# Mutational analysis of a minibinder against a HAD domain-containing protein

The target was a HAD domain-containing protein from Comamonadaceae.

Target sequence: MKTESSPVLFLDFDGVTHPDPCDKDQLFQSLPLIEAVLRRYPGVLVILSTTWRTTHPLDELKDLFSSDIAERVLGGTPLLNLYDLAWYPAPISTRSRQREIEAWLHQNRTLNYPWVAIDDRPWWFESECSNLLVTSAITGFTESDADRLEEMILRRCS

Starting minibinder: NRERERRFNRMYIVLADYLYQFDEHFGDEDPEIEELFERFERFQERFEAEGITEEIYEELERLYRELLRLVRRYAAEDPRYLRHLRAMERALQ

Here is the predicted structure of the unmutated complex.
């Protein structure tokens, strides 16, 4: 008998929920598309990976979501001071977002717990990271990205 | 020297972040951005092979200052890029 489990979603904002850069009235314009996928998969919990978590309290960031999704936003990834790391070769020093995600997983689950990240900045993740859905910063998250996100979530449910 | 390495890492992270963004937005239509991105990719290969040498540090500074010059041009025409410009300027301190 298989026990169903769901991946954790690590969610960026700039370049994901809206284009980056964008006008003020474009902010979070793509969030409803992301929320539609989350409604189909109620076991998926959300952790914020966005730099907005460094300047805004969690309660304010949760208010950006619809109320049914907001209760599934559990917090944010920890901040790591990657500027203090000496690194040879350079690629690991630019994997800052993935390192913060892995720290969260280590602290709250296990490092091999299934996860998906949505981000427009693949250079902050390992090369060809299979857990990463890369958006275009020009458009933000699209309907095509929603189809891909659903596929990635389903593949990680057990 | 830890301070010099921290400055290198800060410049590298900021350069990578903004150059990838500008290449995505303008790489198909701005040959200066396209050329700078290609130089940065070649730089990355050298850096992976050699580590932080004096030559690698100097090339990073050249790449950083060239991108900064281009970002100033874009920010002069589109104030949405002023935040990017200020972030790059702060990282040089």
């Amino acid at each position: 008998m298989k026990t169903e489990s769901s991946p954790v979603l690590f969610l960026d904002f700039d370049g994901v929920t809206h284009p980056d850069p964008c006008d003020k009235d474009q902010l979070f314009q793509s969030l409803p598309l992301i929320e539609a996928v989350l409604r189909r998969y109620p076991g998926v919990l959300v952790i914020l990976s966005t730099t907005w978590r460094t300047t805004h309290p969690l309660d304010e960031l949760k208010d950006l979501f619809s109320s049914d999704i907001a209760e599934r936003v559990l917090g944010g990834t920890p901040l790591l001071n990657l500027y203090d790391l000496a690194w040879y070769p350079a690629p690991i020093s630019t994997r800052s977002r993935q390192r913060e995600i892995e720290a969260w997983l280590h602290q709250n689950r296990t490092l091999n717990y299934p996860w998906v990240a949505i981000d427009d900045r693949p250079w902050w993740f390992e090369s060809e990271c299979s857990n990463l859905l890369v958006t275009s910063a020009i458009t933000g998250f699209t309907e095509s990205d929603a189809d891909r996100l659903e596929e990635m979530i389903l593949r990680r449910c057990s | 020297n830890r301070e010099r390495e921290r400055r290198f890492n800060r410049m590298y992270i900021v350069l990578a972040d903004y150059l990838y963004q500008f290449d995505e937005h303008f790489g198909d239509e701005d040959p200066e951005i396209e050329e700078l991105f290609e130089r940065f990719e070649r730089f990355q290969e050298r850096f992976e092979a050699e580590g932080i040498t004096e030559e690698i540090y100097e090339e990073l500074e050249r790449l950083y200052r060239e991108l900064l010059r281009l970002v100033r041009r874009y920010a002069a025409e589109d104030p949405r890029y002023l935040r990017h410009l200020r972030a790059m300027e702060r990282a040089l301190q």

All structures and effects on binding described here were computed, and none has been tested experimentally.

Variant 1. Mutating binder His84 to Asp was predicted to destabilize the complex. The histidine, in helix 4, had only grazed target Asp20, and the variant could not be placed reliably on the target. A carboxylate here would lie near that of Asp20, so charge repulsion is a plausible cause. The starting design remained the parent.

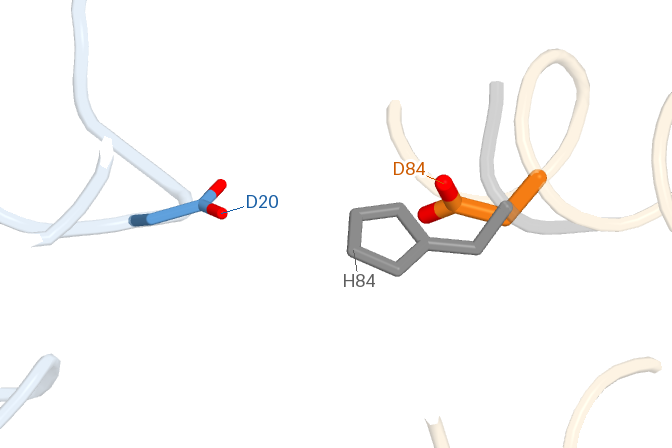
Binder His84 to Asp, overlaid on the parent's pose near target Asp20, with the old side chain in gray, the new one in orange and target residues in blue. The close-ups each come from a single predicted structure, whose polar contacts are dashed; the text counts only contacts that most of the models share.

Variant 2. With binder Gln44 changed to Lys, predicted affinity rose. Neither side chain at this helix 2 position made lasting contact with the target. Elsewhere, binder Asn9 came to rest against target Tyr83 and hydrogen-bonded to its backbone. The benefit may therefore have been indirect, although the contacts did not show how the lysine produced it. This variant became the parent.

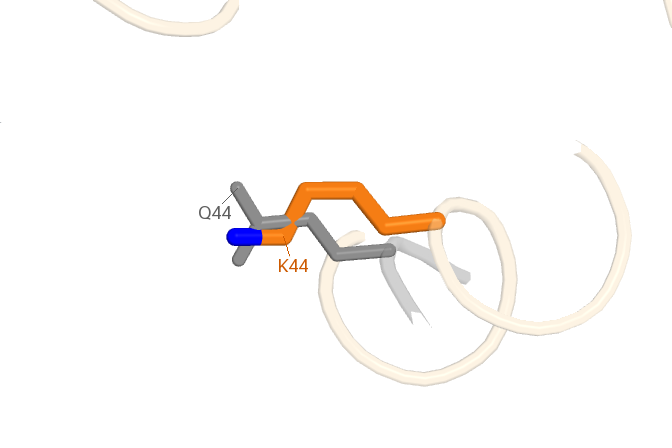
Binder Gln44 to Lys, with no target residue near enough to be drawn.

Variant 3. Replacing binder Gln21 with Thr lowered predicted affinity. In helix 1, the glutamine had lain against target Trp123, whereas threonine only brushed that ring and target Asp20 and Arg121. A shorter side chain probably covered the tryptophan less well. Binder Asp17 gained packing against Arg121, but the mutation was not retained.

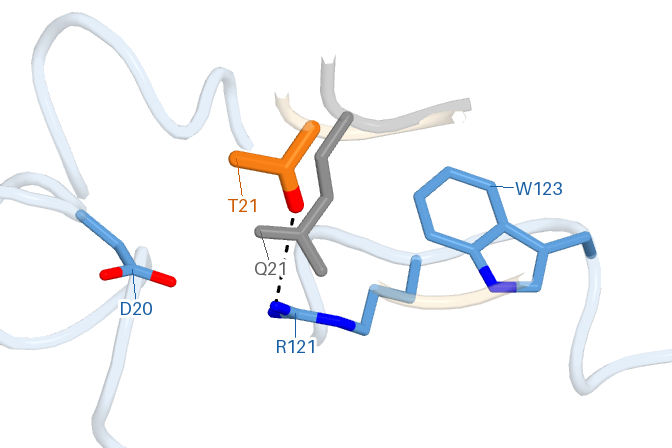
Binder Gln21 to Thr, with target Asp20, Arg121 and Trp123.

Variant 4. Binder Arg80 to Gln was predicted to destabilize the complex severely. From helix 4, the arginine had stretched across Pro21 and Cys22 in a target loop, and with glutamine no dependable binding arrangement emerged. Arginine offers a long aliphatic stem and a positive charge, both of which may suit a loop where these residues are flanked by Asp20 and Asp23. The parent kept Arg80.

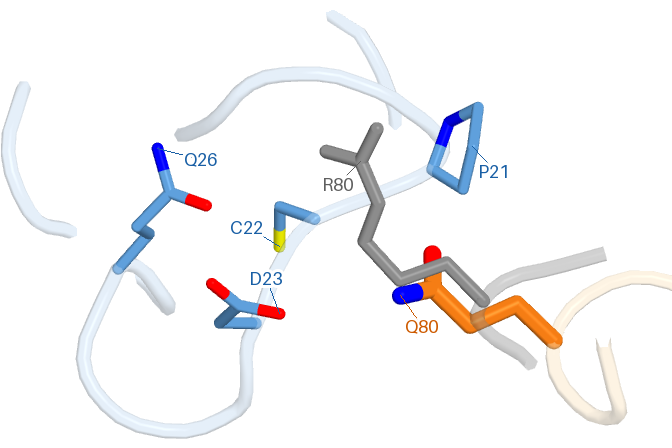
Binder Arg80 to Gln, with target Pro21, Cys22, Asp23 and Gln26.

Variant 5. Predicted affinity fell when binder Arg2 was mutated to Met. This residue, at the start of helix 1, had made only glancing contact with target Trp87, yet the variant's position on the target became uncertain. So light a contact did not readily explain the loss, and the parent was left unchanged.

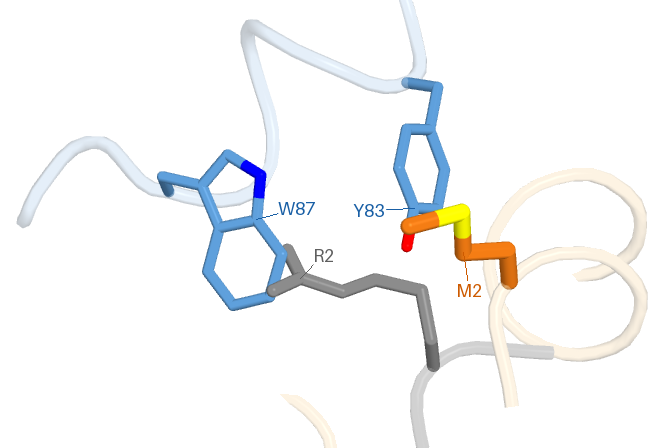
Binder Arg2 to Met, with target Tyr83 and Trp87.

Variant 6. Combining binder Tyr81 to Phe with Leu85 to Ala, both in helix 4, left predicted affinity essentially unchanged. Phenylalanine lay against target Pro21 as tyrosine had, suggesting that this contact relied on the ring rather than the hydroxyl. Position 85 did not persistently engage the target in either form. Binder Arg2 gained a salt bridge to target Asp84, while binder Asn9 lost its hydrogen bond and packing with target Tyr83. The pair was not adopted.

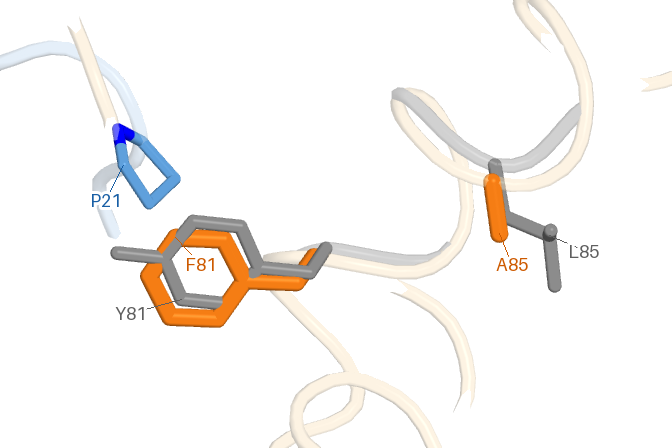
Binder Tyr81 to Phe and Leu85 to Ala, with target Pro21.

Variant 7. Mutating binder Ala16 to Met was predicted to stabilize the complex substantially. The alanine, in helix 1, had scarcely reached target Trp123, while methionine settled against target Thr94 and Trp124. Its long, flexible, nonpolar side chain probably filled space that a methyl group had left open, and its sulfur is well suited to contact with aromatic rings. This variant became the parent.

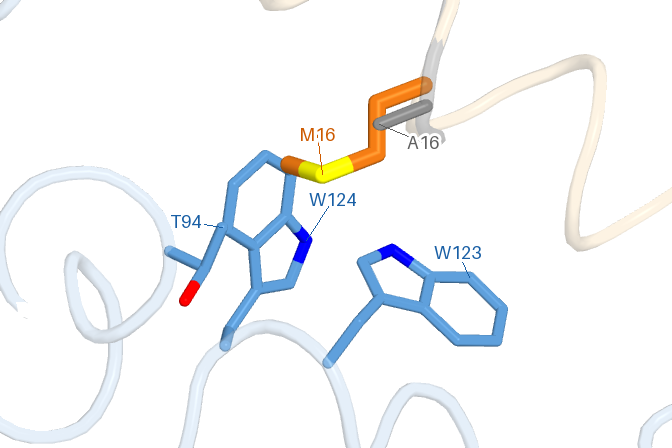
Binder Ala16 to Met, with target Thr94, Trp123 and Trp124.

Variant 8. When binder Asp17 to Trp was paired with Glu24 to Arg, predicted affinity fell sharply. On the target, Asp17 had formed a salt bridge with Arg121, hydrogen-bonded to Trp123 and leaned against Trp124. Glu24, further along helix 1, had hydrogen-bonded to target Ser136 and the backbone of Ala137. The variant yielded no trustworthy model of the complex. Removing the negative charge beside Arg121 and inserting a bulky ring could account for this, but the two mutations could not be assessed separately. Both were discarded.

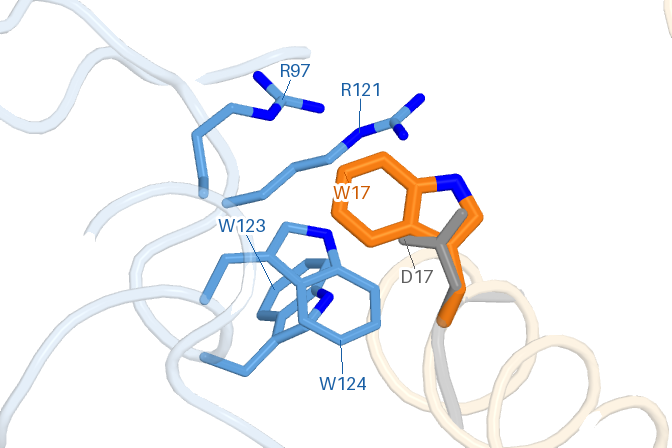
Binder Asp17 to Trp, overlaid on the parent's pose, with target Arg97, Arg121, Trp123 and Trp124.

Variant 9. Changing binder Phe47 to Tyr was predicted to destabilize the complex strongly. In this parent, the helix 2 phenylalanine had no consistent contact with the target. Tyrosine met target Pro91 and hydrogen-bonded to the backbone of Ile92, and binder Asp17 gained a hydrogen bond to target Trp124. These added contacts did not explain the decline, though accommodating a polar hydroxyl may have carried a cost. Phe47 was retained.

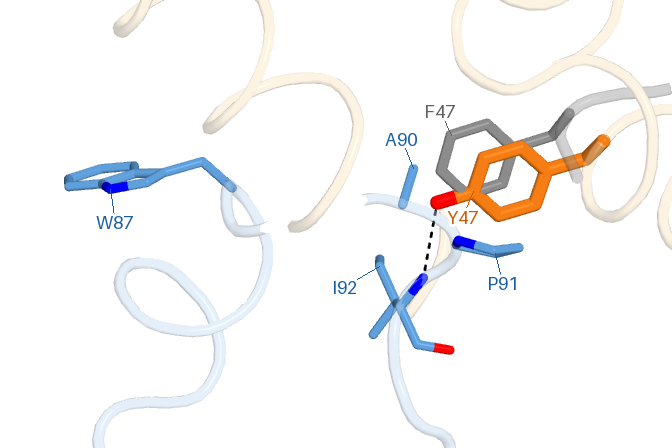
Binder Phe47 to Tyr, with target Trp87, Ala90, Pro91 and Ile92.

Variant 10. Binder Gln21 to Thr, now in the parent carrying Met16, caused a large fall in predicted affinity. Packing against target Trp123 again gave way to marginal contacts with Asp20, Arg121 and Trp123. Binder Asp17 gained a hydrogen bond to target Trp124, and binder Glu24 met target Ile138. However, binder Arg83 also approached the like-charged target Arg121, which may have added to the penalty. The mutation was again rejected.

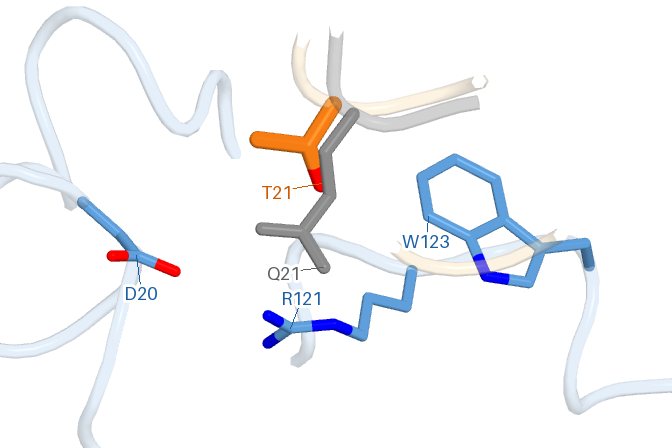
Binder Gln21 to Thr, with target Asp20, Arg121 and Trp123.

Variant 11. Substituting Tyr for binder Phe8 was predicted to destabilize the complex. The helix 1 phenylalanine had not steadily engaged the target, whereas tyrosine rested on target Trp87. Binder Tyr57 also reached Trp87, binder Phe47 met target Tyr88, and binder Asp17 hydrogen-bonded to target Trp124. The broader contact gave no clear reason for the decline, and the parent was kept.

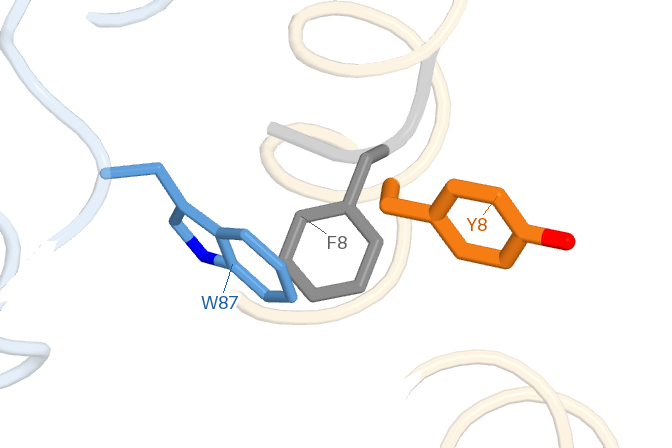
Binder Phe8 to Tyr, with target Trp87.

Variant 12. Together, binder Glu24 to Asn and Tyr81 to Phe raised predicted affinity. Position 24 gave up its hydrogen bonds to target Ser136 and the Ala137 backbone, and the asparagine only skimmed target Trp123 and Ile138. Phe81 preserved the contact with target Pro21. Removing a charge or a hydroxyl near nonpolar surface may have reduced the cost of shedding water, but neither mutation was tested alone, so neither could be credited. This variant became the parent.

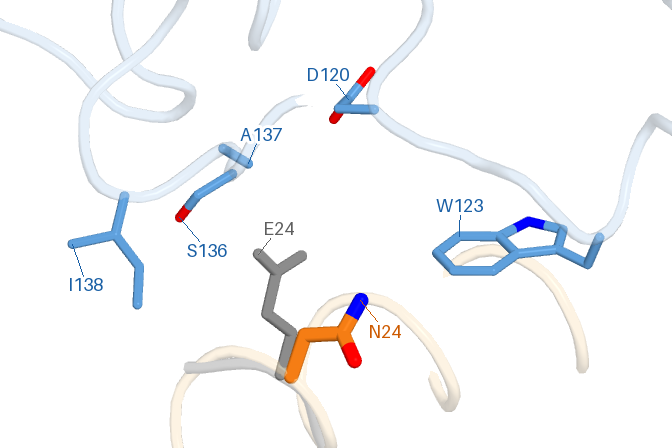
Binder Glu24 to Asn, with target Asp120, Trp123, Ser136, Ala137 and Ile138.

Variant 13. Predicted affinity dropped steeply on mutation of binder Arg10 to Trp. The arginine, in helix 1, had lain along target Tyr83, and the tryptophan variant found no well-defined placement. A flexible cationic side chain can adapt to the face of an aromatic ring, which the rigid, bulky indole may have been unable to do here. Arg10 was retained.

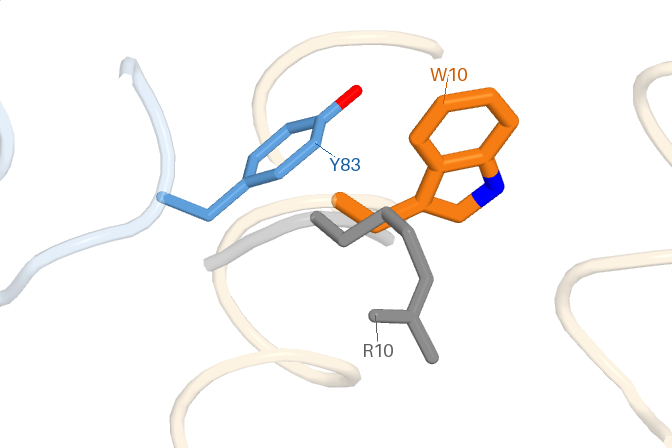
Binder Arg10 to Trp, overlaid on the parent's pose, with target Tyr83.

Variant 14. Shortening binder Gln21 to Ala was predicted to destabilize the complex markedly. Alanine still contacted target Trp123, and binder Asp17 gained packing against target Arg121 and a hydrogen bond to Trp124. Together with the threonine variants, this suggested that touching Trp123 was insufficient and that the length or amide group of glutamine mattered. The parent kept Gln21.

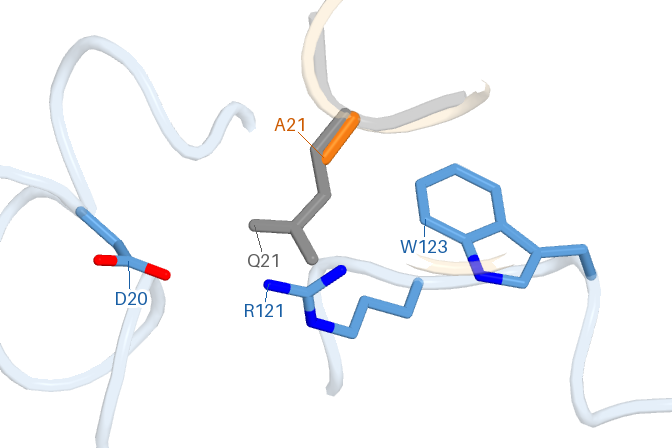
Binder Gln21 to Ala, with target Asp20, Arg121 and Trp123.

Variant 15. Introduced into the current parent, binder Phe47 to Tyr lowered predicted affinity. Here the phenylalanine had nestled against target Pro91 and Ile92, while tyrosine made only faint contact with Tyr88 and Pro91. Binder Met16 also lost contact with target Thr94. Tyrosine was thus disfavored in both backgrounds, consistent with a preference for a wholly nonpolar ring, and was not carried forward.

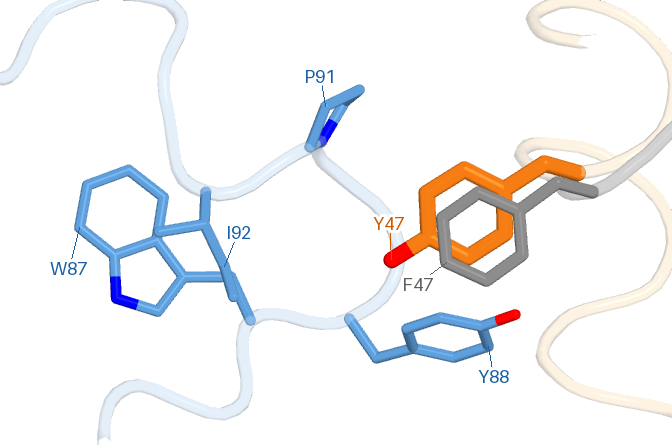
Binder Phe47 to Tyr, with target Trp87, Tyr88, Pro91 and Ile92.

Variant 16. Binder Ile13 to Leu, combined with Phe37 to His, had no appreciable effect on predicted affinity. In helix 1, isoleucine had contacted target Leu82, Tyr83 and Trp124. Leucine kept Trp124 but exchanged the others for Ile92, suggesting that this hydrophobic patch could accept either shape. Position 37, in helix 2, had no persistent target contact before or after. The parent was retained.

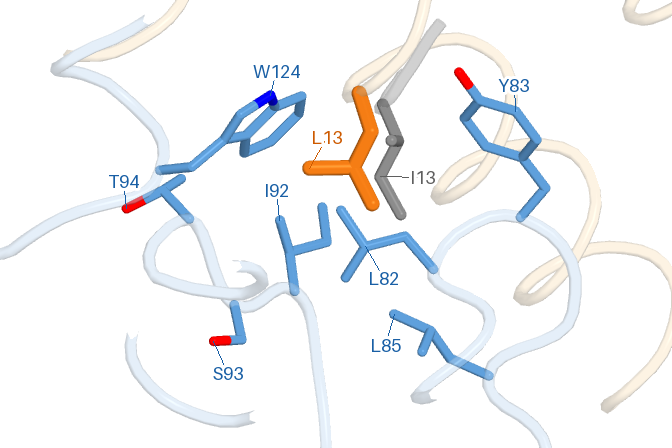
Binder Ile13 to Leu, with target Leu82, Tyr83, Leu85, Ile92, Ser93, Thr94 and Trp124.

The best design was variant 12, which carried Ala16 to Met, Glu24 to Asn, Gln44 to Lys and Tyr81 to Phe. Its predicted affinity was far above that of the starting design, and its interface was modeled with confidence.

Final minibinder: NRERERRFNRMYIVLMDYLYQFDNHFGDEDPEIEELFERFERFKERFEAEGITEEIYEELERLYRELLRLVRRYAAEDPRFLRHLRAMERALQ

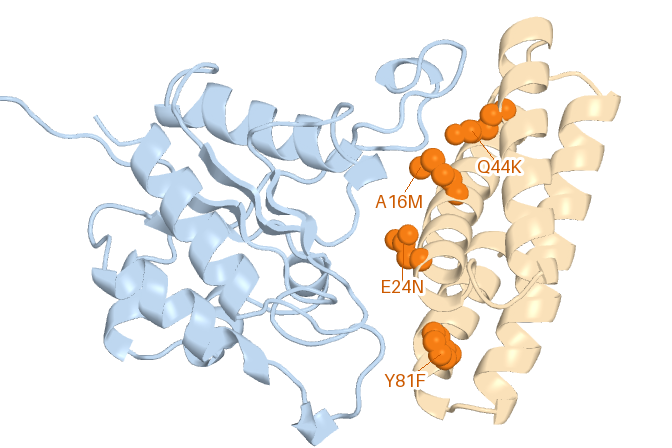
The final complex, with the target in pale blue, the binder in pale orange and side chains that differ from the start as orange spheres.

Overall, the predictions favored a binder whose helix 1 covered target Trp123 and Trp124. This called for a long nonpolar side chain such as Met at binder position 16, Gln at 21 and a branched aliphatic residue at 13. Binder Tyr20 also lay against Trp123, and Asp17 supplied a negative charge opposite target Arg121. Nearby, the models favored binder Arg10 against target Tyr83 and an unsubstituted Phe47 ring against target Pro91 and Ile92.

At the target's acidic loop around Pro21, the predictions favored binder Arg80 and His84, with an aromatic ring at 81. Binder Arg83 formed salt bridges with target Asp14 and Asp20, Arg6 paired with target Asp84, and His25 hydrogen-bonded to the Asp20 backbone, although these three binder positions were never varied.

The predictions disfavored an acidic residue at binder position 84, shorter side chains at 21 or 80, Trp at 10, Met at 2, Tyr at 8 or 47, and Trp17 combined with Arg24. Extra contacts or hydrogen bonds did not reliably raise predicted affinity. The largest predicted gain came from extending a nonpolar side chain toward target Thr94 and Trp124.